# Fitting a minibinder to a flavin oxidoreductase

This site on an NADH-FMN oxidoreductase from Luteococcus posed a problem of mixed chemistry. Its strands and loops set nonpolar side chains among charged ones and backbone groups, so a binder had to cover greasy surface without stranding polar atoms away from water.

Target sequence: MPTGVVLVAAERADQPVGLLASSFSSVSLEPPLVQVSIMRSSSTWPLLRTAPRWGISLLGADDGGQLSALSAPAAQRFDAIETHRAEGGALLLPGSPLRLIVEPHTEVEAGDHVLLLLSVLGIEHDSSIHPLVLHDRTARRLAA

Starting minibinder, 63 residues: MIISRNEIQLRLALVFEPDAVRDAAEKARTRRAIVRILLGHGFTRTVANVTYDYVARVRREQQ

Computed backbone of the complex, before any changes:
């Protein structure tokens, strides 16, 4: 199961808006839902909340440049970060191993955080997430 | 990259429930048997059938 830090990002007023979240997880296959938690005090959350769709991009394991840049104050986060604009203004990291387009489903107040349930509208992943790797296991064959 | 709901559900299953899909594919070959195992993992019947279609296609492509 992929876990780790994700970028949650969208375009607002022709500018990238985004924040990092470490609480990302799958919630449901039917309907297709994922979740993130965002600090209520985030200066970025009010802007992000106004977007109709969001991009979610899993960060690579050891790219100090992206993590450092996206942890910076909001005005500087995207100065050196390339993004891809998808449907509805969702922003994605082109090199990310897992990329989703989502839309808000439910907000739940959770103490100093808001928990967000998000409907999944699109999902792409790289080849490192391979189901049924069968040819390197000679004792396991999917014969007719 | 807006895709069908069935494709989203399949890709979510492959990304987040790979052990369930592998378990079913290793233990059975027919739609009925694979779907039964996936239902036991908590899949809905719709997602289980979409997942079976994927497993069957992968098997044909590997033959």
């Amino acid at each position: 199961m992929p876990t780790g830090v994700v970028l949650v990002a969208a375009e607002r007023a022709d500018q990238p808006v985004g924040l990092l979240a470490s609480s990302f997880s799958s919630v449901s296959l039917e309907p297709p839902l994922v979740q993130v938690s965002i600090m209520r005090s985030s200066s970025t959350w009010p802007l992000l909340r106004t977007a109709p769709r969001w991009g979610i991009s899993l960060l690579g394991a050891d790219d100090g440049g992206q993590l450092s840049a996206l942890s910076a104050p909001a005005a500087q986060r995207f100065d050196a970060i390339e993004t891809h604009r998808a449907e509805g203004g969702a922003l994605l990291l082109p090199g990310s191993p897992l990329r989703l387009i989502v839309e808000p489903h439910t907000e739940v107040e959770a103490g100093d955080h808001v928990l967000l349930l998000l409907s999944v509208l699109g999902i792409e992943h790289d080849s490192s997430i391979h189901p049924l790797v069968l040819h390197d296991r000679t004792a396991r064959r999917l014969a007719a | 990259m807006i895709i069908s709901r069935n494709e989203i559900q399949l890709r979510l299953a492959l990304v987040f429930e790979p052990d369930a899909v592998r378990d079913a594919a290793e233990k059975a070959r027919t739609r009925r048997a694979i779907v039964r195992i996936l239902l036991g993992h908590g899949f809905t019947r719709t997602v289980a059938n979409v997942t079976y279609d994927y497993v069957a296609r992968v098997r044909r492509e590997q033959q």

All structures and outcomes here were computed, not measured, by predicting complexes and comparing their interfaces. Each mutant was made from, and judged against, the best design so far, called the template.

## Valine 21 to methionine

The binder's Val21, in helix 2, only grazed target Leu132. Methionine left predicted affinity about the same. The longer side chain found no lasting partner.

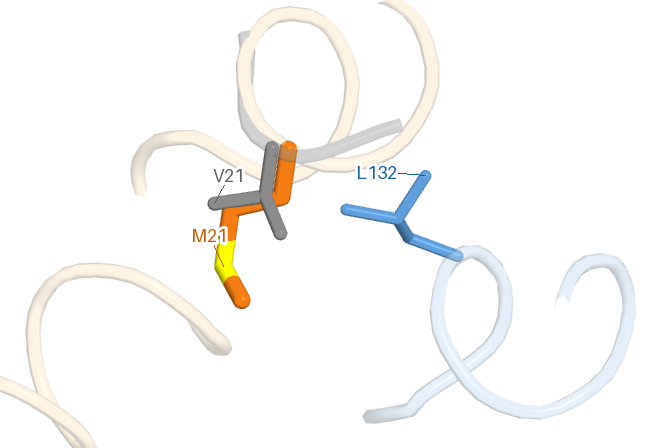
Valine 21 to methionine near Leu132, with the old side chain gray, the new one orange and target residues blue. Dashes in these pictures mark polar contacts in a single prediction; the text follows the consensus of the predictions, so the two can differ.

## Isoleucine 2 to leucine

Ile2, in the binder's N-terminal loop, rested against target Glu87. With leucine, the modelled interaction was essentially unchanged. The contact disappeared, suggesting it contributed little.

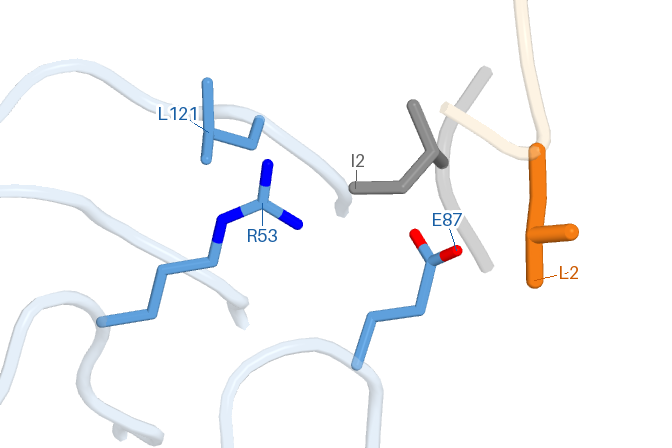
Isoleucine 2 to leucine, with target Arg53, Glu87 and Leu121.

## Glutamine 9 to lysine

From binder helix 1, Gln9 brushed the target loop carrying Leu29, Glu30 and Pro32. Lysine was expected to make little difference. It did form a salt bridge with Glu30, and binder Pro18 gained contact with target Pro131. Charge pairs near water often barely repay the cost of desolvation, which may have applied here.

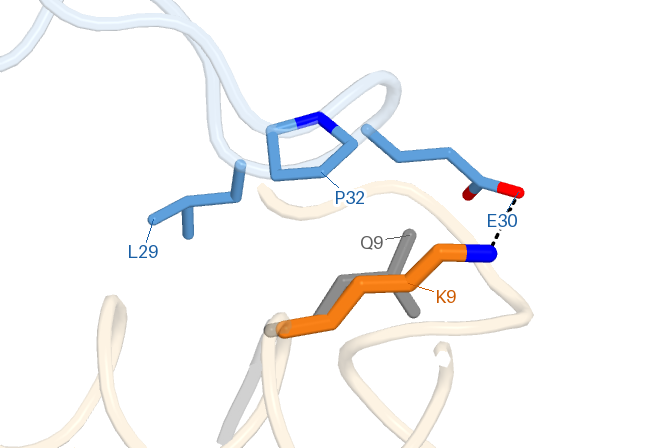
Glutamine 9 to lysine, with target Leu29, Glu30 and Pro32.

## Isoleucine 3 to histidine

The binder's Ile3 lay loosely along the target strand at Leu121, Gly122 and Ile123. Predicted affinity increased with histidine, and this mutant became the template.

His3 packed against target Gly122, Ile123 and Glu124, hydrogen-bonded to the Ile123 backbone, and paired its own backbone with that of Leu121. Binder Ile2 also reached target Ile101 and binder Arg11 formed a salt bridge with Glu124, although binder Met1 lost Gly122. A ring able to both pack and hydrogen-bond probably helped fasten the loop to the strand.

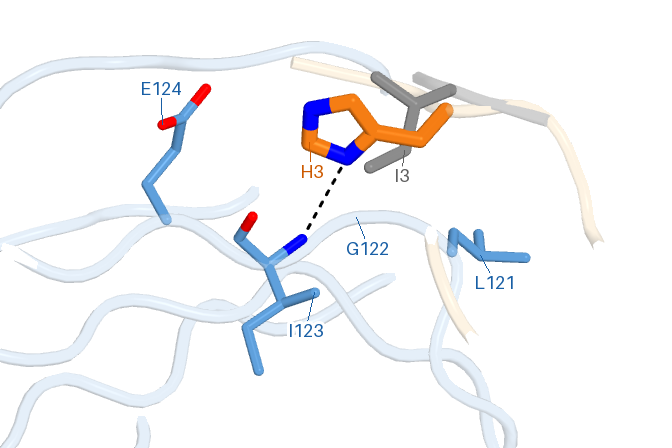
Isoleucine 3 to histidine, with target Leu121, Gly122, Ile123 and Glu124.

## Phenylalanine 16 to methionine

Phe16, on binder helix 1, nestled against the target's Met1, Pro2, Phe24 and Ser26. Methionine weakened the modelled interaction. It lost target Met1, and binder His3 lost Glu124, while fresh contacts elsewhere with target Leu29 and Leu132 did not compensate. A flexible chain probably fitted this patch less well than a flat ring.

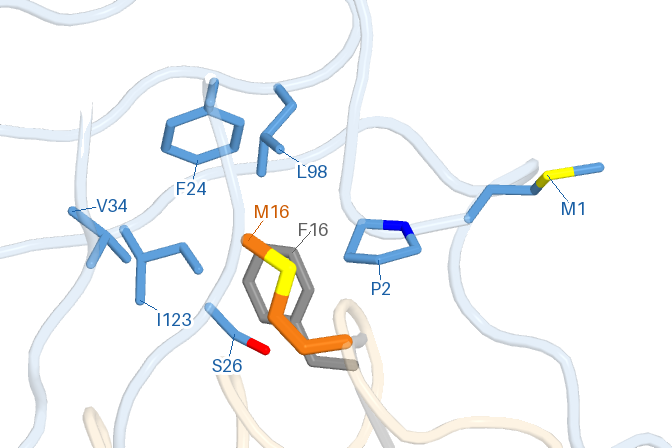
Phenylalanine 16 to methionine, with target Met1, Pro2, Phe24 and Ser26.

## Phenylalanine 43 to tryptophan

The binder's loop residue Phe43 leaned on target Leu29. Predicted affinity held steady with tryptophan. The larger ring kept that contact and found no further partner.

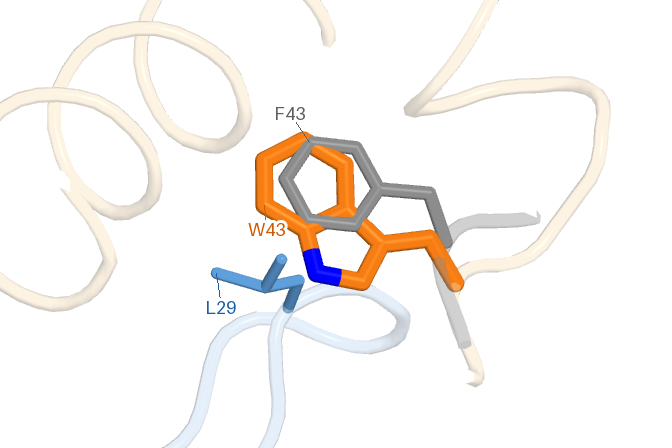
Phenylalanine 43 to tryptophan beside target Leu29.

## Arginine 29 to isoleucine

Arg29, in a binder loop, formed a salt bridge with target Asp136. Isoleucine was expected neither to help nor to hurt. It made no steady contact, and binder His3 slipped from target Glu124, so the bridge seemed dispensable.

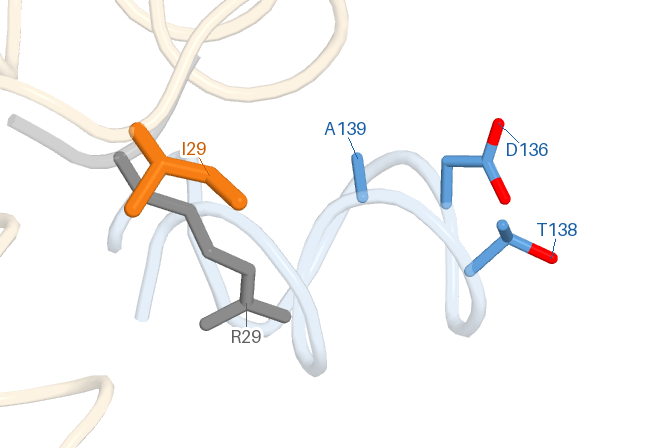
Arginine 29 to isoleucine, with target Asp136, Thr138 and Ala139.

## Arginine 22 to lysine

On binder helix 2, Arg22 just reached target Pro131 and Leu132. The modelled interaction stayed much the same with lysine. The shorter side chain had no stable partner and binder His3 again lost Glu124, but both contacts were probably marginal.

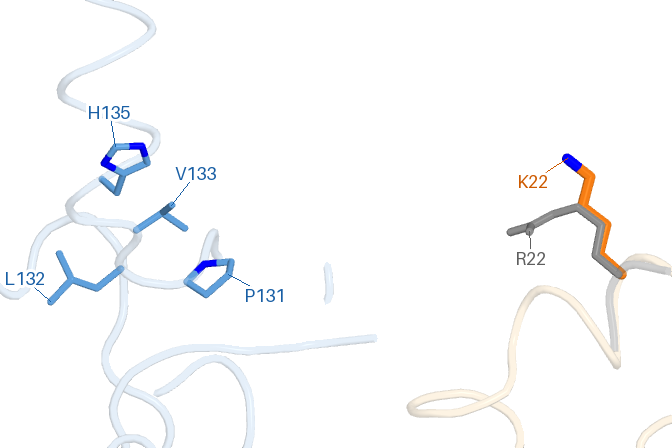
Arginine 22 to lysine, with target Pro131, Leu132, Val133 and His135.

## Leucine 12 to aspartate

Leu12, on binder helix 1, sat against target Pro32, Val120 and Ile123. With aspartate, predicted affinity decreased sharply. The mutant could not be docked with confidence, so its contacts were unknown. The likely cause was a carboxylate forced among nonpolar side chains, with nothing to replace its water.

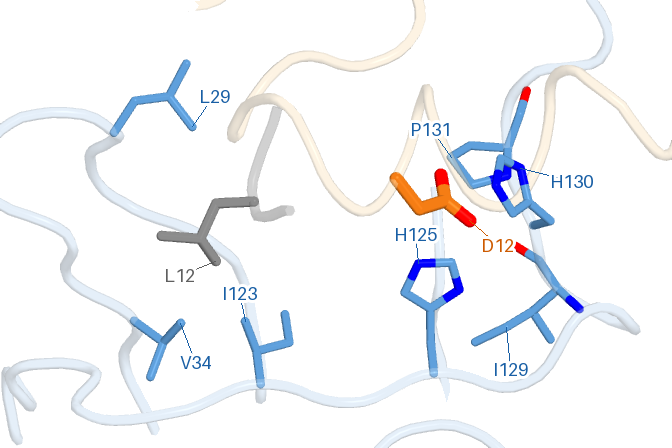
Leucine 12 to aspartate, overlaid on the template's pose, with target Val34, Ile123 and His125.

## Phenylalanine 16 to tyrosine

The binder's Phe16 ring touched target Met1, Pro2, Phe24 and Ser26. Adding a hydroxyl was expected to hurt. Tyr16 lost Phe24 and gained no hydrogen bond. Together with the methionine mutant, this suggested a need for both the ring's shape and its nonpolar tip.

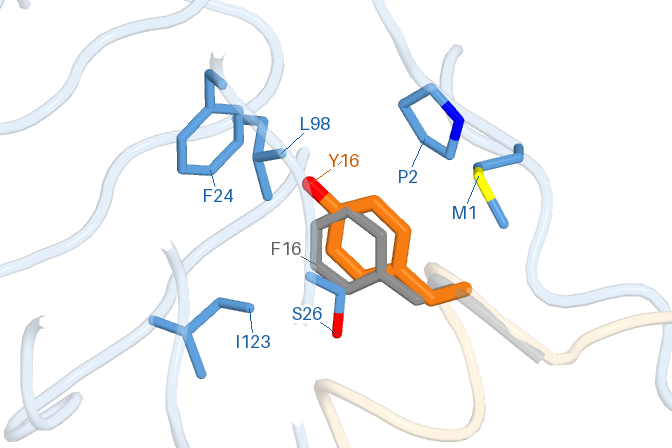
Phenylalanine 16 to tyrosine, with target Met1, Pro2, Phe24 and Ser26.

## Alanine 13 to proline

Ala13, within binder helix 1, packed against target Leu29. Proline made the modelled interaction far weaker. No reliable binding arrangement emerged. Lacking an amide hydrogen, proline probably distorted the helix that presented Leu12 and Phe16 to the target.

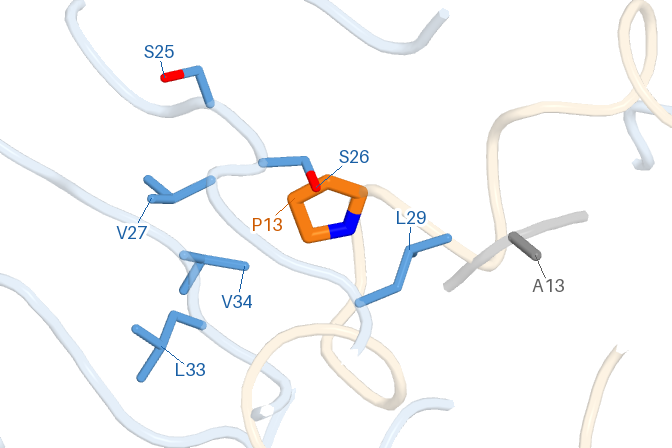
Alanine 13 to proline, overlaid on the template's pose, with target Ser26, Val27 and Leu29.

## Glutamate 26 to lysine

Glu26, on binder helix 2, made a salt bridge with target Arg140. Reversing the charge scarcely moved predicted affinity. Lys26 had no steady contact and could presumably turn toward solvent.

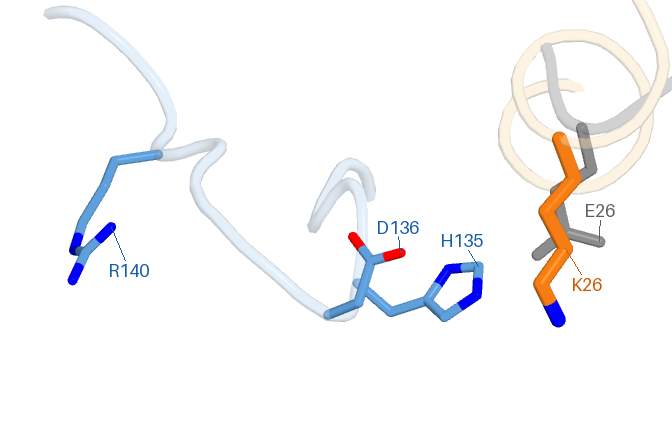
Glutamate 26 to lysine, with target His135, Asp136 and Arg140.

## Glutamate 26 to aspartate

This mutation shortened the same binder side chain, the partner of target Arg140, while keeping its charge. The modelled interaction was about as strong as before. The bridge was lost here too, further evidence that it mattered little.

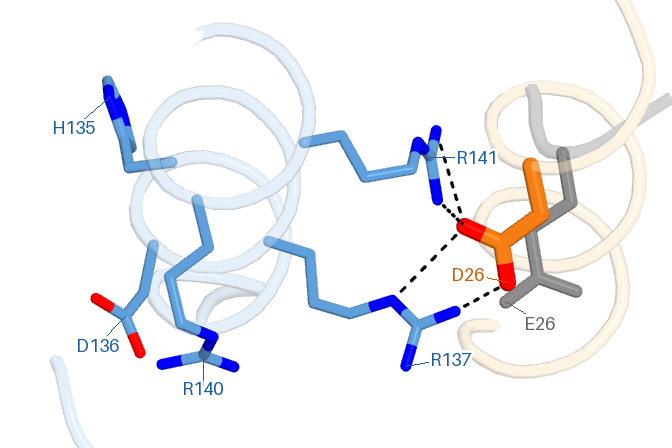
Glutamate 26 to aspartate, with target Asp136, Arg137, Arg140 and Arg141.

## Glutamate 17 to histidine

Just beyond helix 1, the binder's Glu17 skimmed target Leu29. Histidine was expected to help, and the mutant took over as template. His17 settled against Leu29, although binder His3 lost Glu124. A largely uncharged ring was plausibly a better neighbor for leucine than a carboxylate.

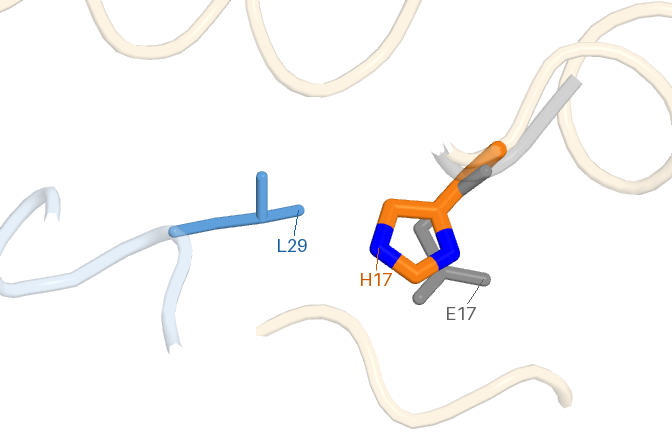
Glutamate 17 to histidine beside target Leu29.

## Isoleucine 2 to lysine

By now the binder's Ile2 contacted target Glu87, Ile101 and Leu121. Lysine decreased predicted affinity. It merely brushed Glu87, without a salt bridge. Binder His3 gained a hydrogen bond to Glu124 but lost its backbone pairing with Leu121, while binder Met1 traded target Leu92 for Gly122. Since leucine had been tolerated earlier, the charge probably unsettled a loop suited to a nonpolar residue here.

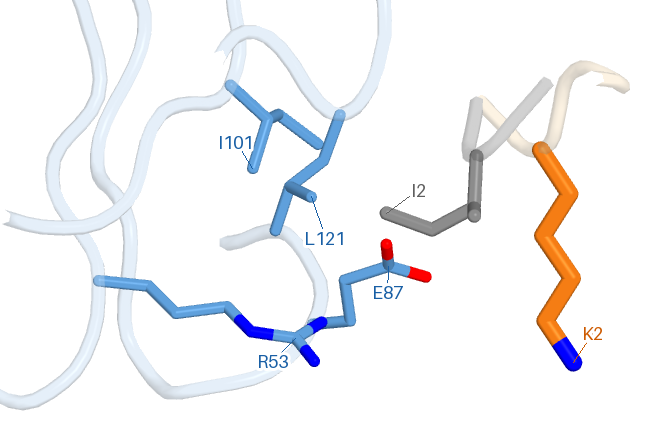
Isoleucine 2 to lysine, with target Arg53, Glu87, Ile101 and Leu121.

## Methionine 1 to tyrosine

The binder's Met1 lay among target Leu92, Arg99, Leu100, Ile101, Ile123 and Glu124. The modelled interaction got weaker with tyrosine. Tyr1 hydrogen-bonded to Arg99, and binder His3 to Glu124, but the ring lost Leu100 and Ile123. It may have been too bulky and rigid for this spot.

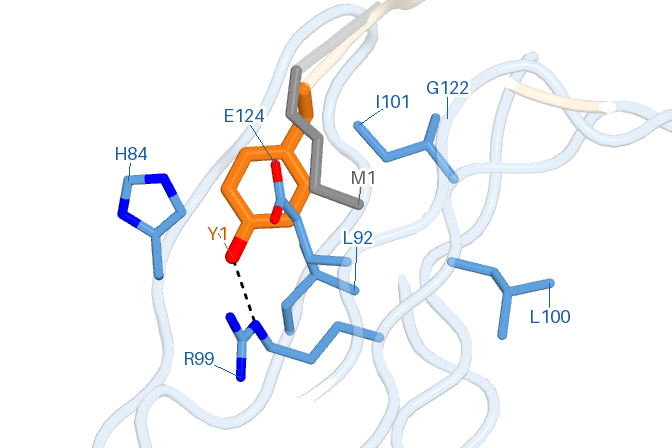
Methionine 1 to tyrosine, with target Leu92, Arg99, Leu100, Ile101 and Glu124.

## Methionine 1 to serine

This mutation trimmed the binder's Met1 back from the same patch around target Leu92 and Ile101. Predicted affinity was roughly unchanged. Ser1 only grazed Ile101 and the strand from Leu121 to Glu124, so the contacts did not explain the outcome. Tyrosine's penalty thus seemed to reflect poor fit more than the loss of methionine.

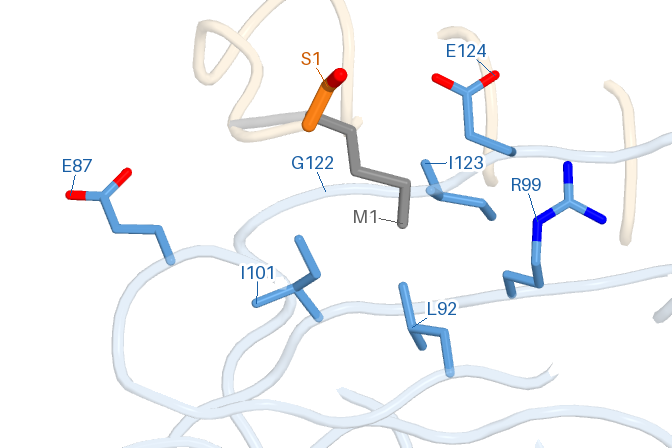
Methionine 1 to serine, with target Leu92, Ile101, Ile123 and Glu124.

## Glutamine 9 to methionine

In the current template, binder Gln9 hydrogen-bonded to the backbone of target Leu29. Methionine strengthened the modelled interaction and was kept. Met9 gave up that bond and packed against Leu29 and Glu30. Given lysine's neutral result, nonpolar cover of this loop appeared more useful than a polar link to it.

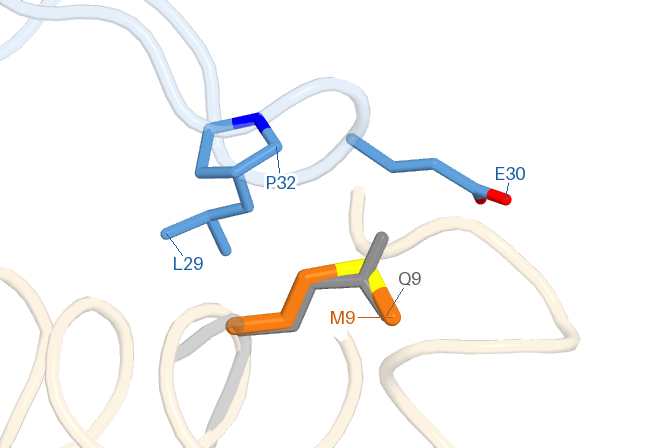
Glutamine 9 to methionine, with target Leu29, Glu30 and Pro32.

## The resulting design

The best design combined isoleucine 3 to histidine, glutamate 17 to histidine and glutamine 9 to methionine. Its interface was predicted with confidence, and its modelled interaction was far stronger than the starting design's.

Final sequence: MIHSRNEIMLRLALVFHPDAVRDAAEKARTRRAIVRILLGHGFTRTVANVTYDYVARVRREQQ

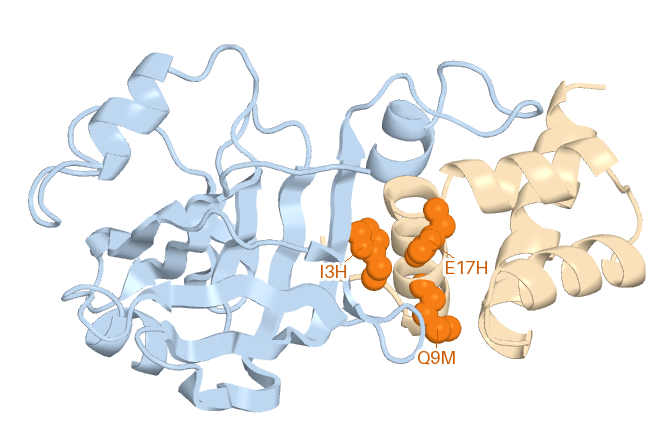
The final complex, with the target pale blue, the binder pale orange and the mutated side chains as orange spheres.

## What this target wanted from a binder

The predictions favored an unbroken helix 1 with a nonpolar face: leucine at binder position 12 against target Pro32 and Ile123, and phenylalanine at 16 against target Pro2 and Phe24. They also favored surrounding target Leu29, with methionine at binder position 9 and histidine at 17 joining Ala13 and Phe43. In the binder's N-terminal loop, they preferred a nonpolar residue at 2 and histidine at 3, hydrogen-bonded to the target backbone at Leu121 and Ile123.

They disfavored aspartate at binder position 12, proline at 13, methionine or tyrosine at 16, lysine at 2 and tyrosine at 1. The mutations tried at 21, 22, 26, 29 and 43 mattered little. Throughout, close packing and backbone hydrogen bonds appeared to count for more in predicted affinity than peripheral salt bridges.